Q: What surface does this 76-residue minibinder cover on its target, a bacterial very-short-patch-repair endonuclease?

The target sequence: MPEYKELLSRARKLRHDMTKEERHLWYDFLRGYSPRFSRQKLVAPYILDFYCCAAGLAVELDGGQHYEDAGKAYDERRTAYLQQQGIQVLRFSNLDIIRNFDGVCRQLDIEVKKRLAEKSRQP

The starting binder: MKKEVKYLIKLFKEFIKKLEKGDENAPKEFVEKVINKVSEKDMEEFVNEVEENDPEEEDHADNLLDMFYKAKEAQQ

In silico complex, binder last:
């Protein structure tokens, strides 16, 4: 187990060094959204780009052309683990942020509301 | 700044001191103390204040908000 403290330190660094697309999504939509999202949230052993605890929803931005098949297997294990924790993962590309920001925001709102409705049916 | 948010910030400073002493019950005690005294909006504004003014502690405030949301769900 990489120590929890080391993972926290990495999450804090990622928060400080967010990408341009991450900053756009955060400051221009998610930061003011309710229920509140967290950025670079540690759900050990994974660090989630954005996370809404109330909805059980993680939002992740893919880095364009650099994901490999080996990275795909890692993403599948990550998604399966998060689903076991009751966390759904929604992914957008950086191009989605750049080219269709309003569409990204609308889809995020729809998914959050869907998840909140699903969780209210489970006491 | 709203009275409830000032209260949360005061409690958060005490909470951080408890964490530094290794008090494992501090998060639960924080949430129990505020759960029926502040709104979810108050908690969200509190986290905004920590993000702006004390970003090294942002993750702790996020975790308290997560616990607050879960505690509210459990009351229903």
């Amino acid at each position: 187990m990489p120590e929890y403290k080391e993972l926290l330190s990495r999450a804090r660094k990622l928060r400080h060094d967010m990408t341009k697309e991450e900053r756009h999504l955060w400051y221009d939509f998610l930061r003011g959204y309710s229920p509140r999202f967290s950025r670079q949230k540690l759900v050990a052993p994974y660090i989630l780009d954005f996370y809404c605890c109330a909805a059980g929803l993680a939002v992740e931005l893919d880095g364009g052309q650099h994901y490999e098949d080996a990275g795909k297997a890692y993403d599948e294990r990550r998604t399966a683990y998060l689903q076991q924790q009751g966390i759904q993962v929604l992914r957008f590309s950086n191009l989605d942020i750049i080219r269709n920001f309003d569409g990204v925001c609308r889809q995020l709102d729809i998914e959050v509301k869907k998840r909140l409705a699903e969780k209210s049916r489970q006491p | 700044m709203k009275k409830e948010v000032k209260y949360l910030i005061k409690l958060f400073k005490e909470f951080i001191k408890k964490l530094e002493k290794g008090d494992e019950n501090a998060p639960k005690e924080f949430v129990e103390k505020v759960i029926n005294k502040v709104s979810e909006k108050d908690m969200e504004e509190f986290v905004n204040e920590v993000e702006e003014n004390d970003p090294e502690e942002e993750d702790h405030a996020d975790n308290l908000l997560d616990m607050f949301y879960k505690a509210k769900e459990a009351q229903q």

A: It covers a patch running from target R12 through W26 and R31, across the loop carrying R36, S38 and R39, to K41, C53 and A54. Binder helices 3 and 4 and their connecting loop face it. All structures and binding outcomes here are computed predictions, not laboratory measurements.

Q: Each trial mutates the baseline, the best binder so far. Is E44->K a better binder, worse, or equivalent?

A: Far worse, by prediction. Binder E44, on helix 3, hydrogen-bonds to target S34 and rests against R36. With lysine, the binder cannot be placed reliably, possibly because the new positive charge repels R36.

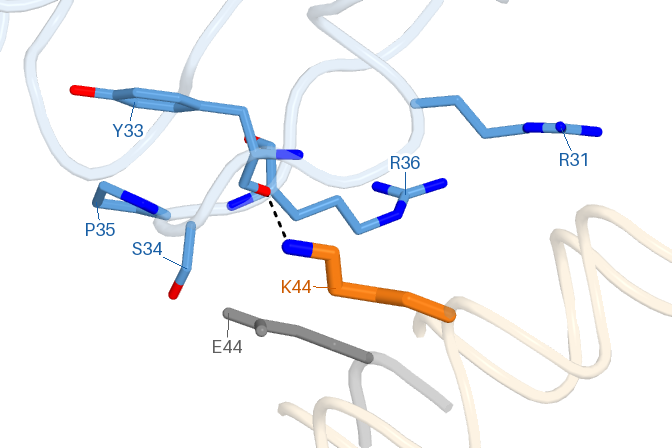
E44->K near target S34 and R36, with the old side chain gray, the new one orange and target residues blue. Here and below, any dashes link polar atoms that lie close in one sampled model; a bond that most other predictions lack is treated as absent in the text.

Q: Is combining N48->W, E51->D and Y69->L harmful or helpful?

A: Very harmful, the prediction suggests. On helix 3, binder N48 hydrogen-bonds to target R36, while E51 hydrogen-bonds to W26 and forms salt bridges with R31, R36 and R39. Binder Y69, on helix 4, meets target R36 and A54. The variant has no dependable arrangement, and no single mutation can be blamed.

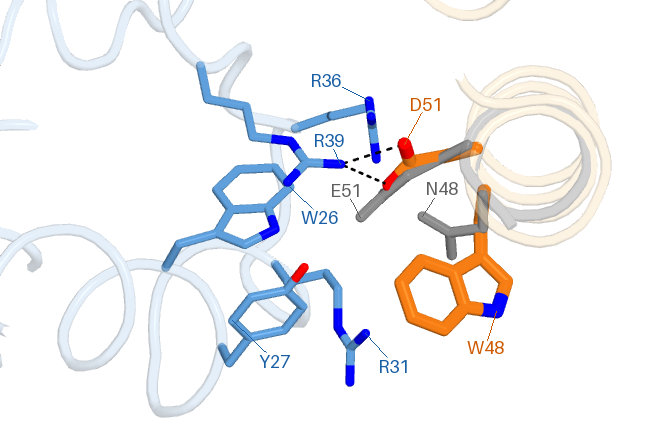
E51->D and N48->W beside target W26, R31, R36 and R39.

Q: E73->K: keep or toss?

A: Either; predicted binding is about the same, so the baseline stays. Binder E73, on helix 4, forms a salt bridge with target K119. Lysine hydrogen-bonds to that residue's backbone instead, despite the like charges, suggesting the bridge matters little.

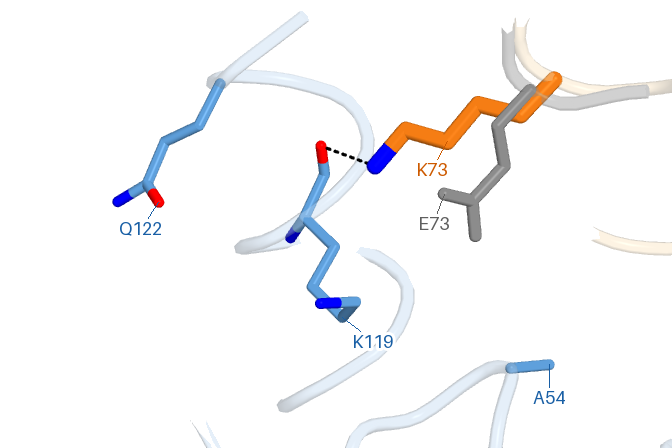
E73->K beside target K119.

Q: Is binding preserved with Y69->E?

A: No, it is predicted to fall sharply. The binder's tyrosine lies against target A54 and hydrogen-bonds to the R36 backbone. Glutamate leaves the placement uncertain, perhaps because it offers neither the broad ring nor the hydroxyl donor.

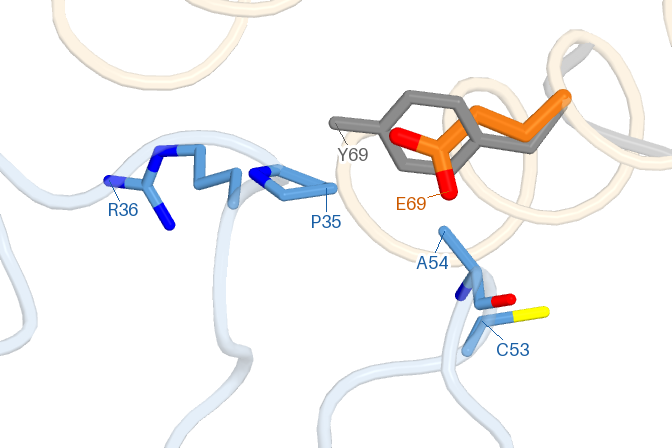
Y69->E laid onto the earlier design's pose, near target R36 and A54.

Q: What is the expected outcome of E44->S relative to the baseline?

A: Likely improved, and it becomes the baseline. Serine gives up the hydrogen bond to target S34 and only grazes R36. Binder N48 gains contact with target R31, while binder D62 loses its salt bridge to R36. These contacts do not clearly explain the gain; a small, neutral side chain may simply fit better than glutamate or lysine.

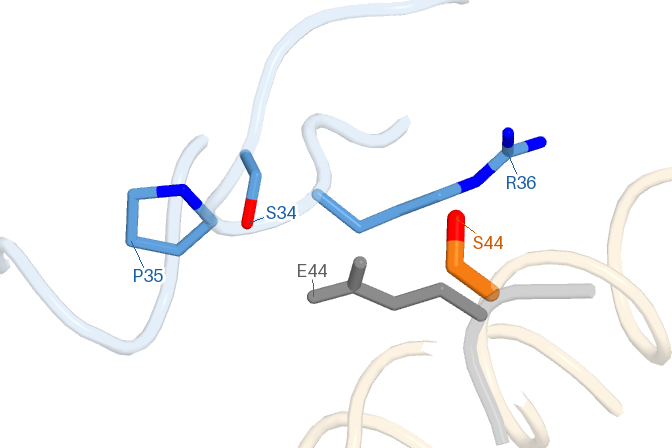
E44->S beside target S34, P35 and R36.

Q: Would a variant with E40->I, L65->D and D66->L lose grip?

A: Yes, its modelled grip loosens greatly. Binder E40, on helix 3, only brushes target S34 and P35. On helix 4, L65 leans on target R36, and D66 pairs with target K41 and touches C53. No clear complex emerges afterward. Losing the leucine contact or the salt bridge could be responsible.

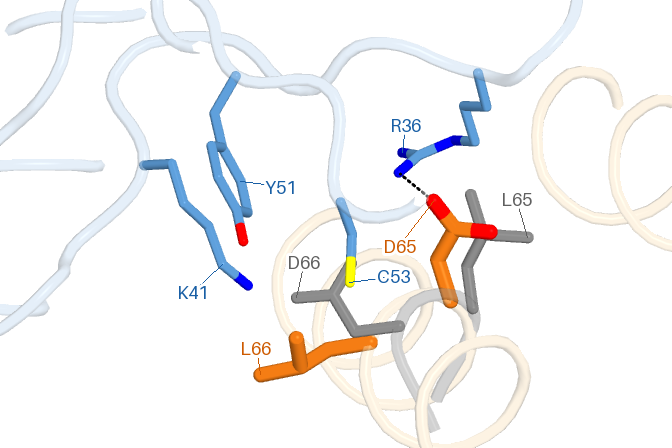
D66->L and L65->D near target R36, K41 and C53.

Q: Evaluate E51->L: better, worse, or equivalent?

A: A far worse predicted binder. Glutamate's hydrogen bond to target W26 and salt bridges to R31, R36 and R39 dwindle to glancing contacts. Binder N48 and Y69 also lose packing against target R31 and P35, respectively. This arginine cluster seems to need a negative partner, which leucine cannot supply.

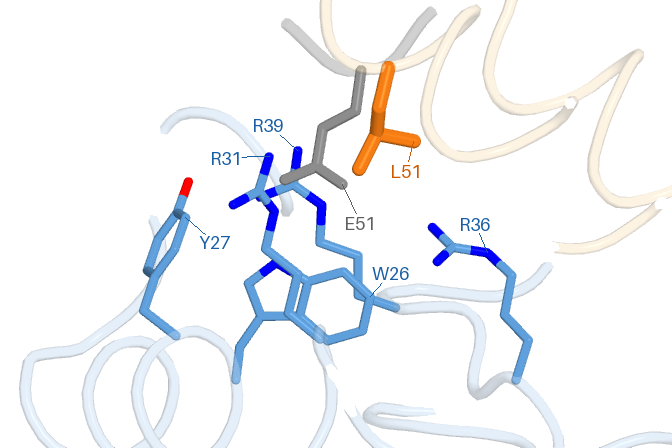
E51->L among target W26, R31, R36 and R39.

Q: Are E58->L, D62->E and D66->E together harmful or helpful?

A: Severely harmful, as computed. In the baseline, these helix 4 residues engage the target through a salt bridge to R39, a hydrogen bond to S38 and a salt bridge to K41, respectively. The variant's position is unresolved. Removing one acid and lengthening the others could each disturb the fit.

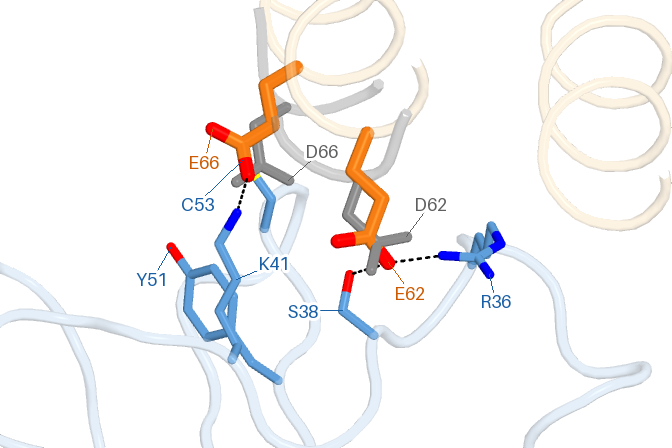
D62->E and D66->E near target S38, K41 and C53.

Q: N48->S, E52->Y and D66->A: keep or toss?

A: Toss; predicted binding worsens greatly. Binder N48 contacts target R31 and R36, E52 on helix 3 pairs with target R31, and D66 with target K41. The variant has no trustworthy placement. Stripping acids from opposite a basic surface is a plausible cause, though the effects are not separated.

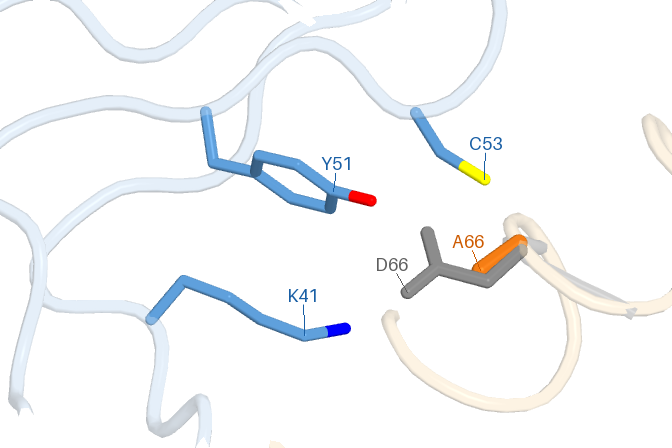
D66->A laid onto the earlier design's pose, near target K41, Y51 and C53.

Q: Is binding preserved with E40->V, D62->Q and E73->R?

A: Preserved and improved, by prediction, so all three enter the baseline. V40 makes no lasting target contact. Where binder D62 engages target S38, Q62 lies against S38 and K41 and hydrogen-bonds to R15 and the R39 backbone. R73 swaps the salt bridge with target K119 for packing and a backbone hydrogen bond, with like charges close together.

Elsewhere, binder E56 gains a salt bridge to target R12, and binder E51 and E58 settle against target W26 and R15, respectively. Glutamine's network is suggestive, but this trial alone cannot assign credit.

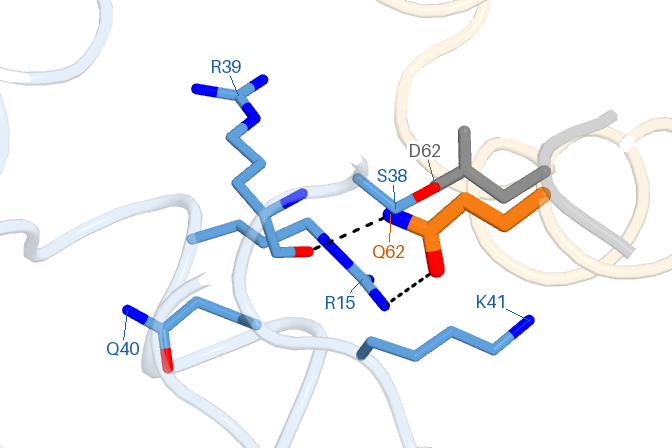
D62->Q among target R15, S38, R39 and K41.

Q: What is expected of L65->W against this baseline?

A: Likely improved binding, and it is carried forward. Like leucine, tryptophan rests against target R36, while binder S44 trades its packing there for a backbone hydrogen bond. A broad aromatic ring may suit arginine's flat, charged end better.

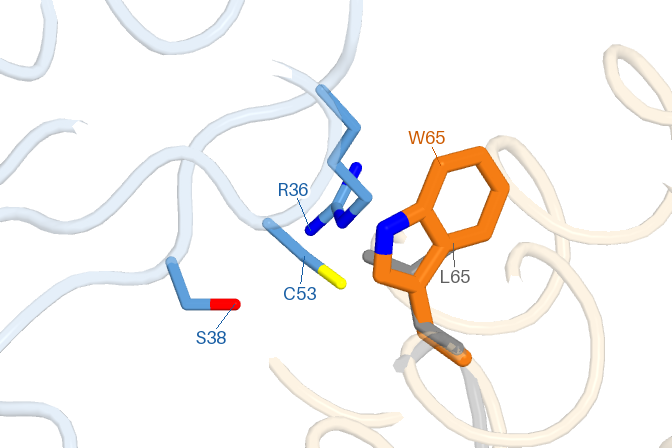
L65->W beside target R36, S38 and C53.

Q: Would E52->S lose grip on the target?

A: No, its modelled grip stays about the same, and the baseline keeps E52. The salt bridge to target R31 becomes a hydrogen bond. Binder D59 gains a bridge to target R12, while binder E51 loses its bridge to R39. A neutral polar partner for R31 appears sufficient here.

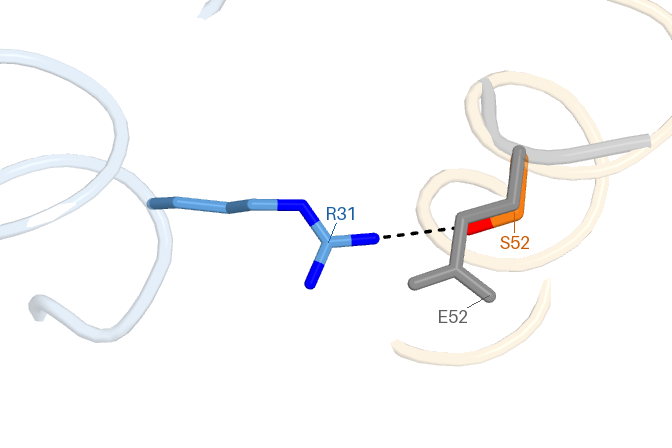
E52->S beside target R31.

Q: Is Q62->E better, worse, or equivalent?

A: Far worse in predicted binding. Glutamate bridges to target R36 and hydrogen-bonds to S38, but loses glutamine's links to R15, K41 and the R39 backbone. The side chains are similar in size, so the amide's ability to donate hydrogen bonds may be the difference, even on a basic surface.

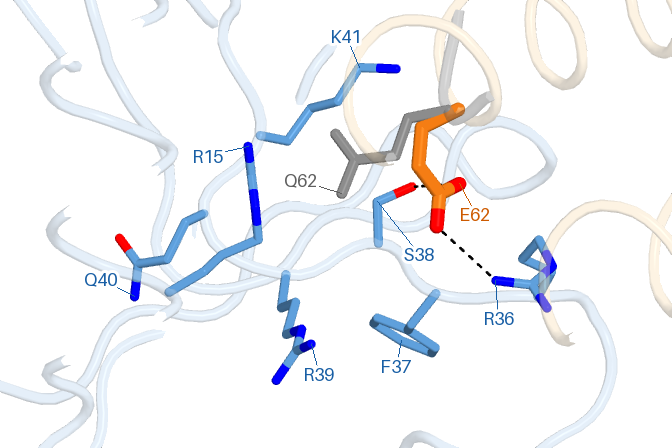
Q62->E among target R15, R36, S38 and R39.

Q: Is D59->Y harmful or helpful?

A: Very harmful, according to the prediction. At this helix 4 position, tyrosine still touches target L8 but lacks aspartate's salt bridge to R15. Binder E51 also loses its hold on target W26 and its bridge to R31, so the bulky ring may shift the wider interface.

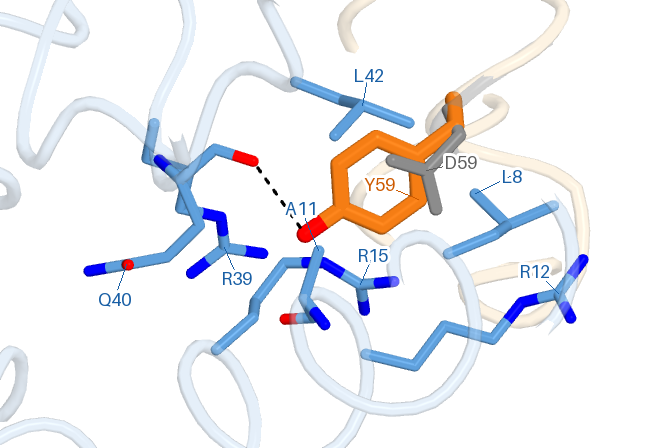
D59->Y near target L8, R12 and R15.

Q: D66->K: keep or toss?

A: Toss; computed binding drops steeply. Aspartate pairs with target K41 and touches C53, whereas the lysine variant finds no convincing fit. Replacing attraction to K41 with repulsion is a likely reason.

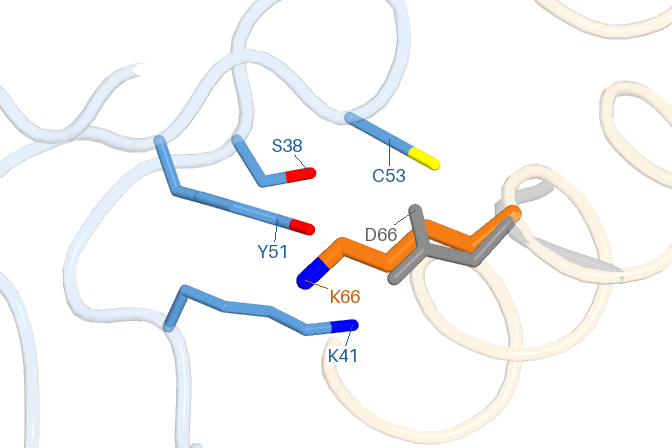
D66->K laid onto the earlier design's pose, near target K41 and C53.

Q: Is binding preserved with N48->F, E51->W and Q62->Y?

A: No, it is expected to be greatly reduced. The original side chains hydrogen-bond to target R36, W26 and R15, respectively, and E51 also supplies salt bridges. The new contacts cannot be established. Large rings may crowd these polar sites, but their individual costs are unknown.

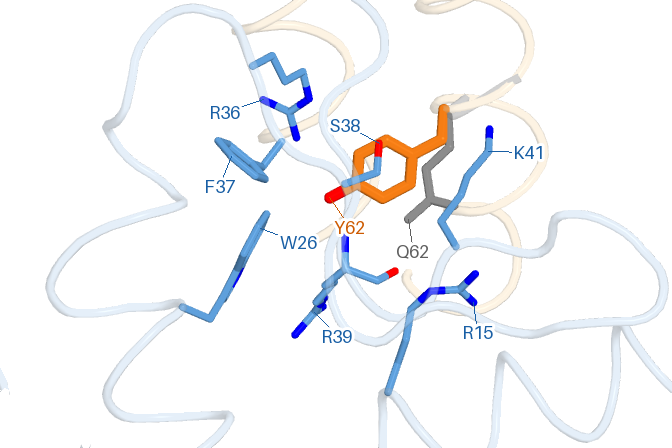
Q62->Y laid onto the earlier design's pose, near target R15, S38, R39 and K41.

Q: What is the expected outcome of V47->N, N48->Q and D59->Y?

A: Likely impaired relative to the baseline. On helix 3, N47 retains valine's contact with target R36, but Q48 loses the hydrogen bond to it. Y59 again lacks the bridge to target R15, and binder E51 loses bonds to target W26 and R31. Binder E58 now bridges to R15, which might explain why the loss is milder than with D59->Y alone.

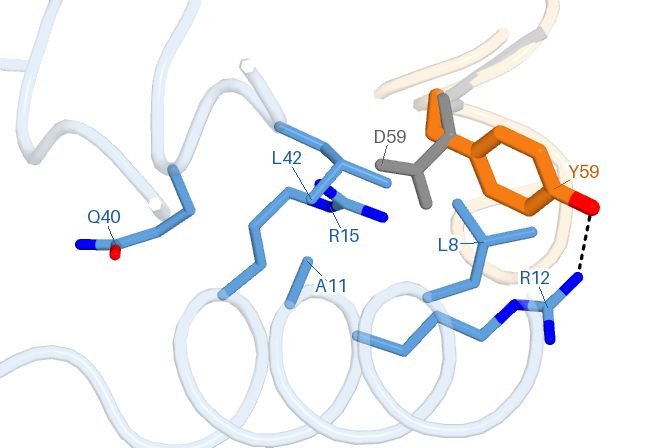
D59->Y beside target L8, A11, R12 and R15.

Q: Would Q62->D lose grip?

A: Yes, its predicted grip loosens. The restored aspartate only rests against target S38, without glutamine's links to R15, R39 and K41. This isolates position 62 and supports a real contribution from glutamine to the earlier combined gain.

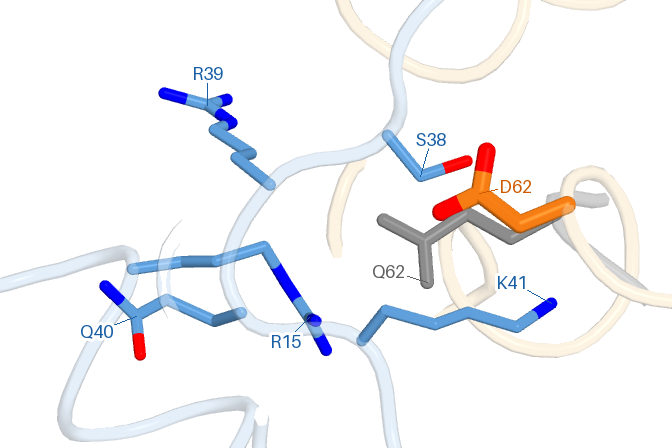
Q62->D among target R15, S38, R39 and K41.

Q: Which design comes out best overall?

A: The one carrying E40->V, E44->S, D62->Q, L65->W and E73->R. It is predicted to bind far better than the start, with a confidently modelled interface.

Its sequence: MKKEVKYLIKLFKEFIKKLEKGDENAPKEFVEKVINKVSVKDMSEFVNEVEENDPEEEDHAQNLWDMFYKAKRAQQ

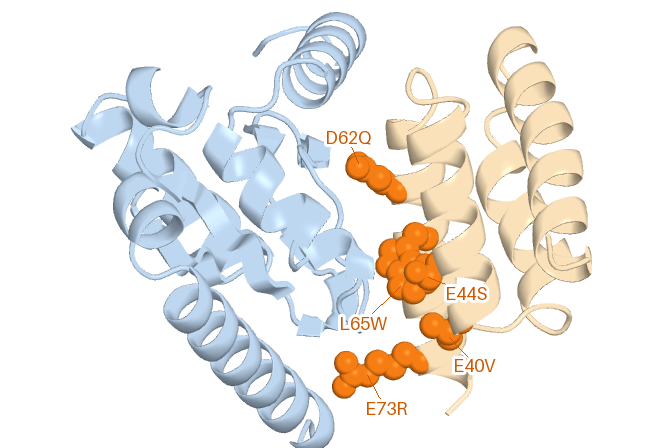
The final complex, with the target pale blue, the binder pale orange and side chains that differ from the start as orange spheres.

Q: What does this target want from a binder?

A: The predictions favor well-placed acids: binder E51 against target W26, R31 and R39, D59 against target R15, and D66 against target K41. At binder position 62, however, they favor glutamine over either acid, reaching target R15 and the R39 backbone.

Around target R36, they favor a small polar serine at binder position 44 and a broad tryptophan at 65, with binder Y69 retained against target A54. Binder positions 52 and 73 tolerate the single mutations tried, and V40 and R73 have no isolated benefit. The changes to avoid, by prediction, are lysine at 44 or 66, an acid at 62 or 69, and hydrophobic or aromatic replacements for the acids at 51 and 59.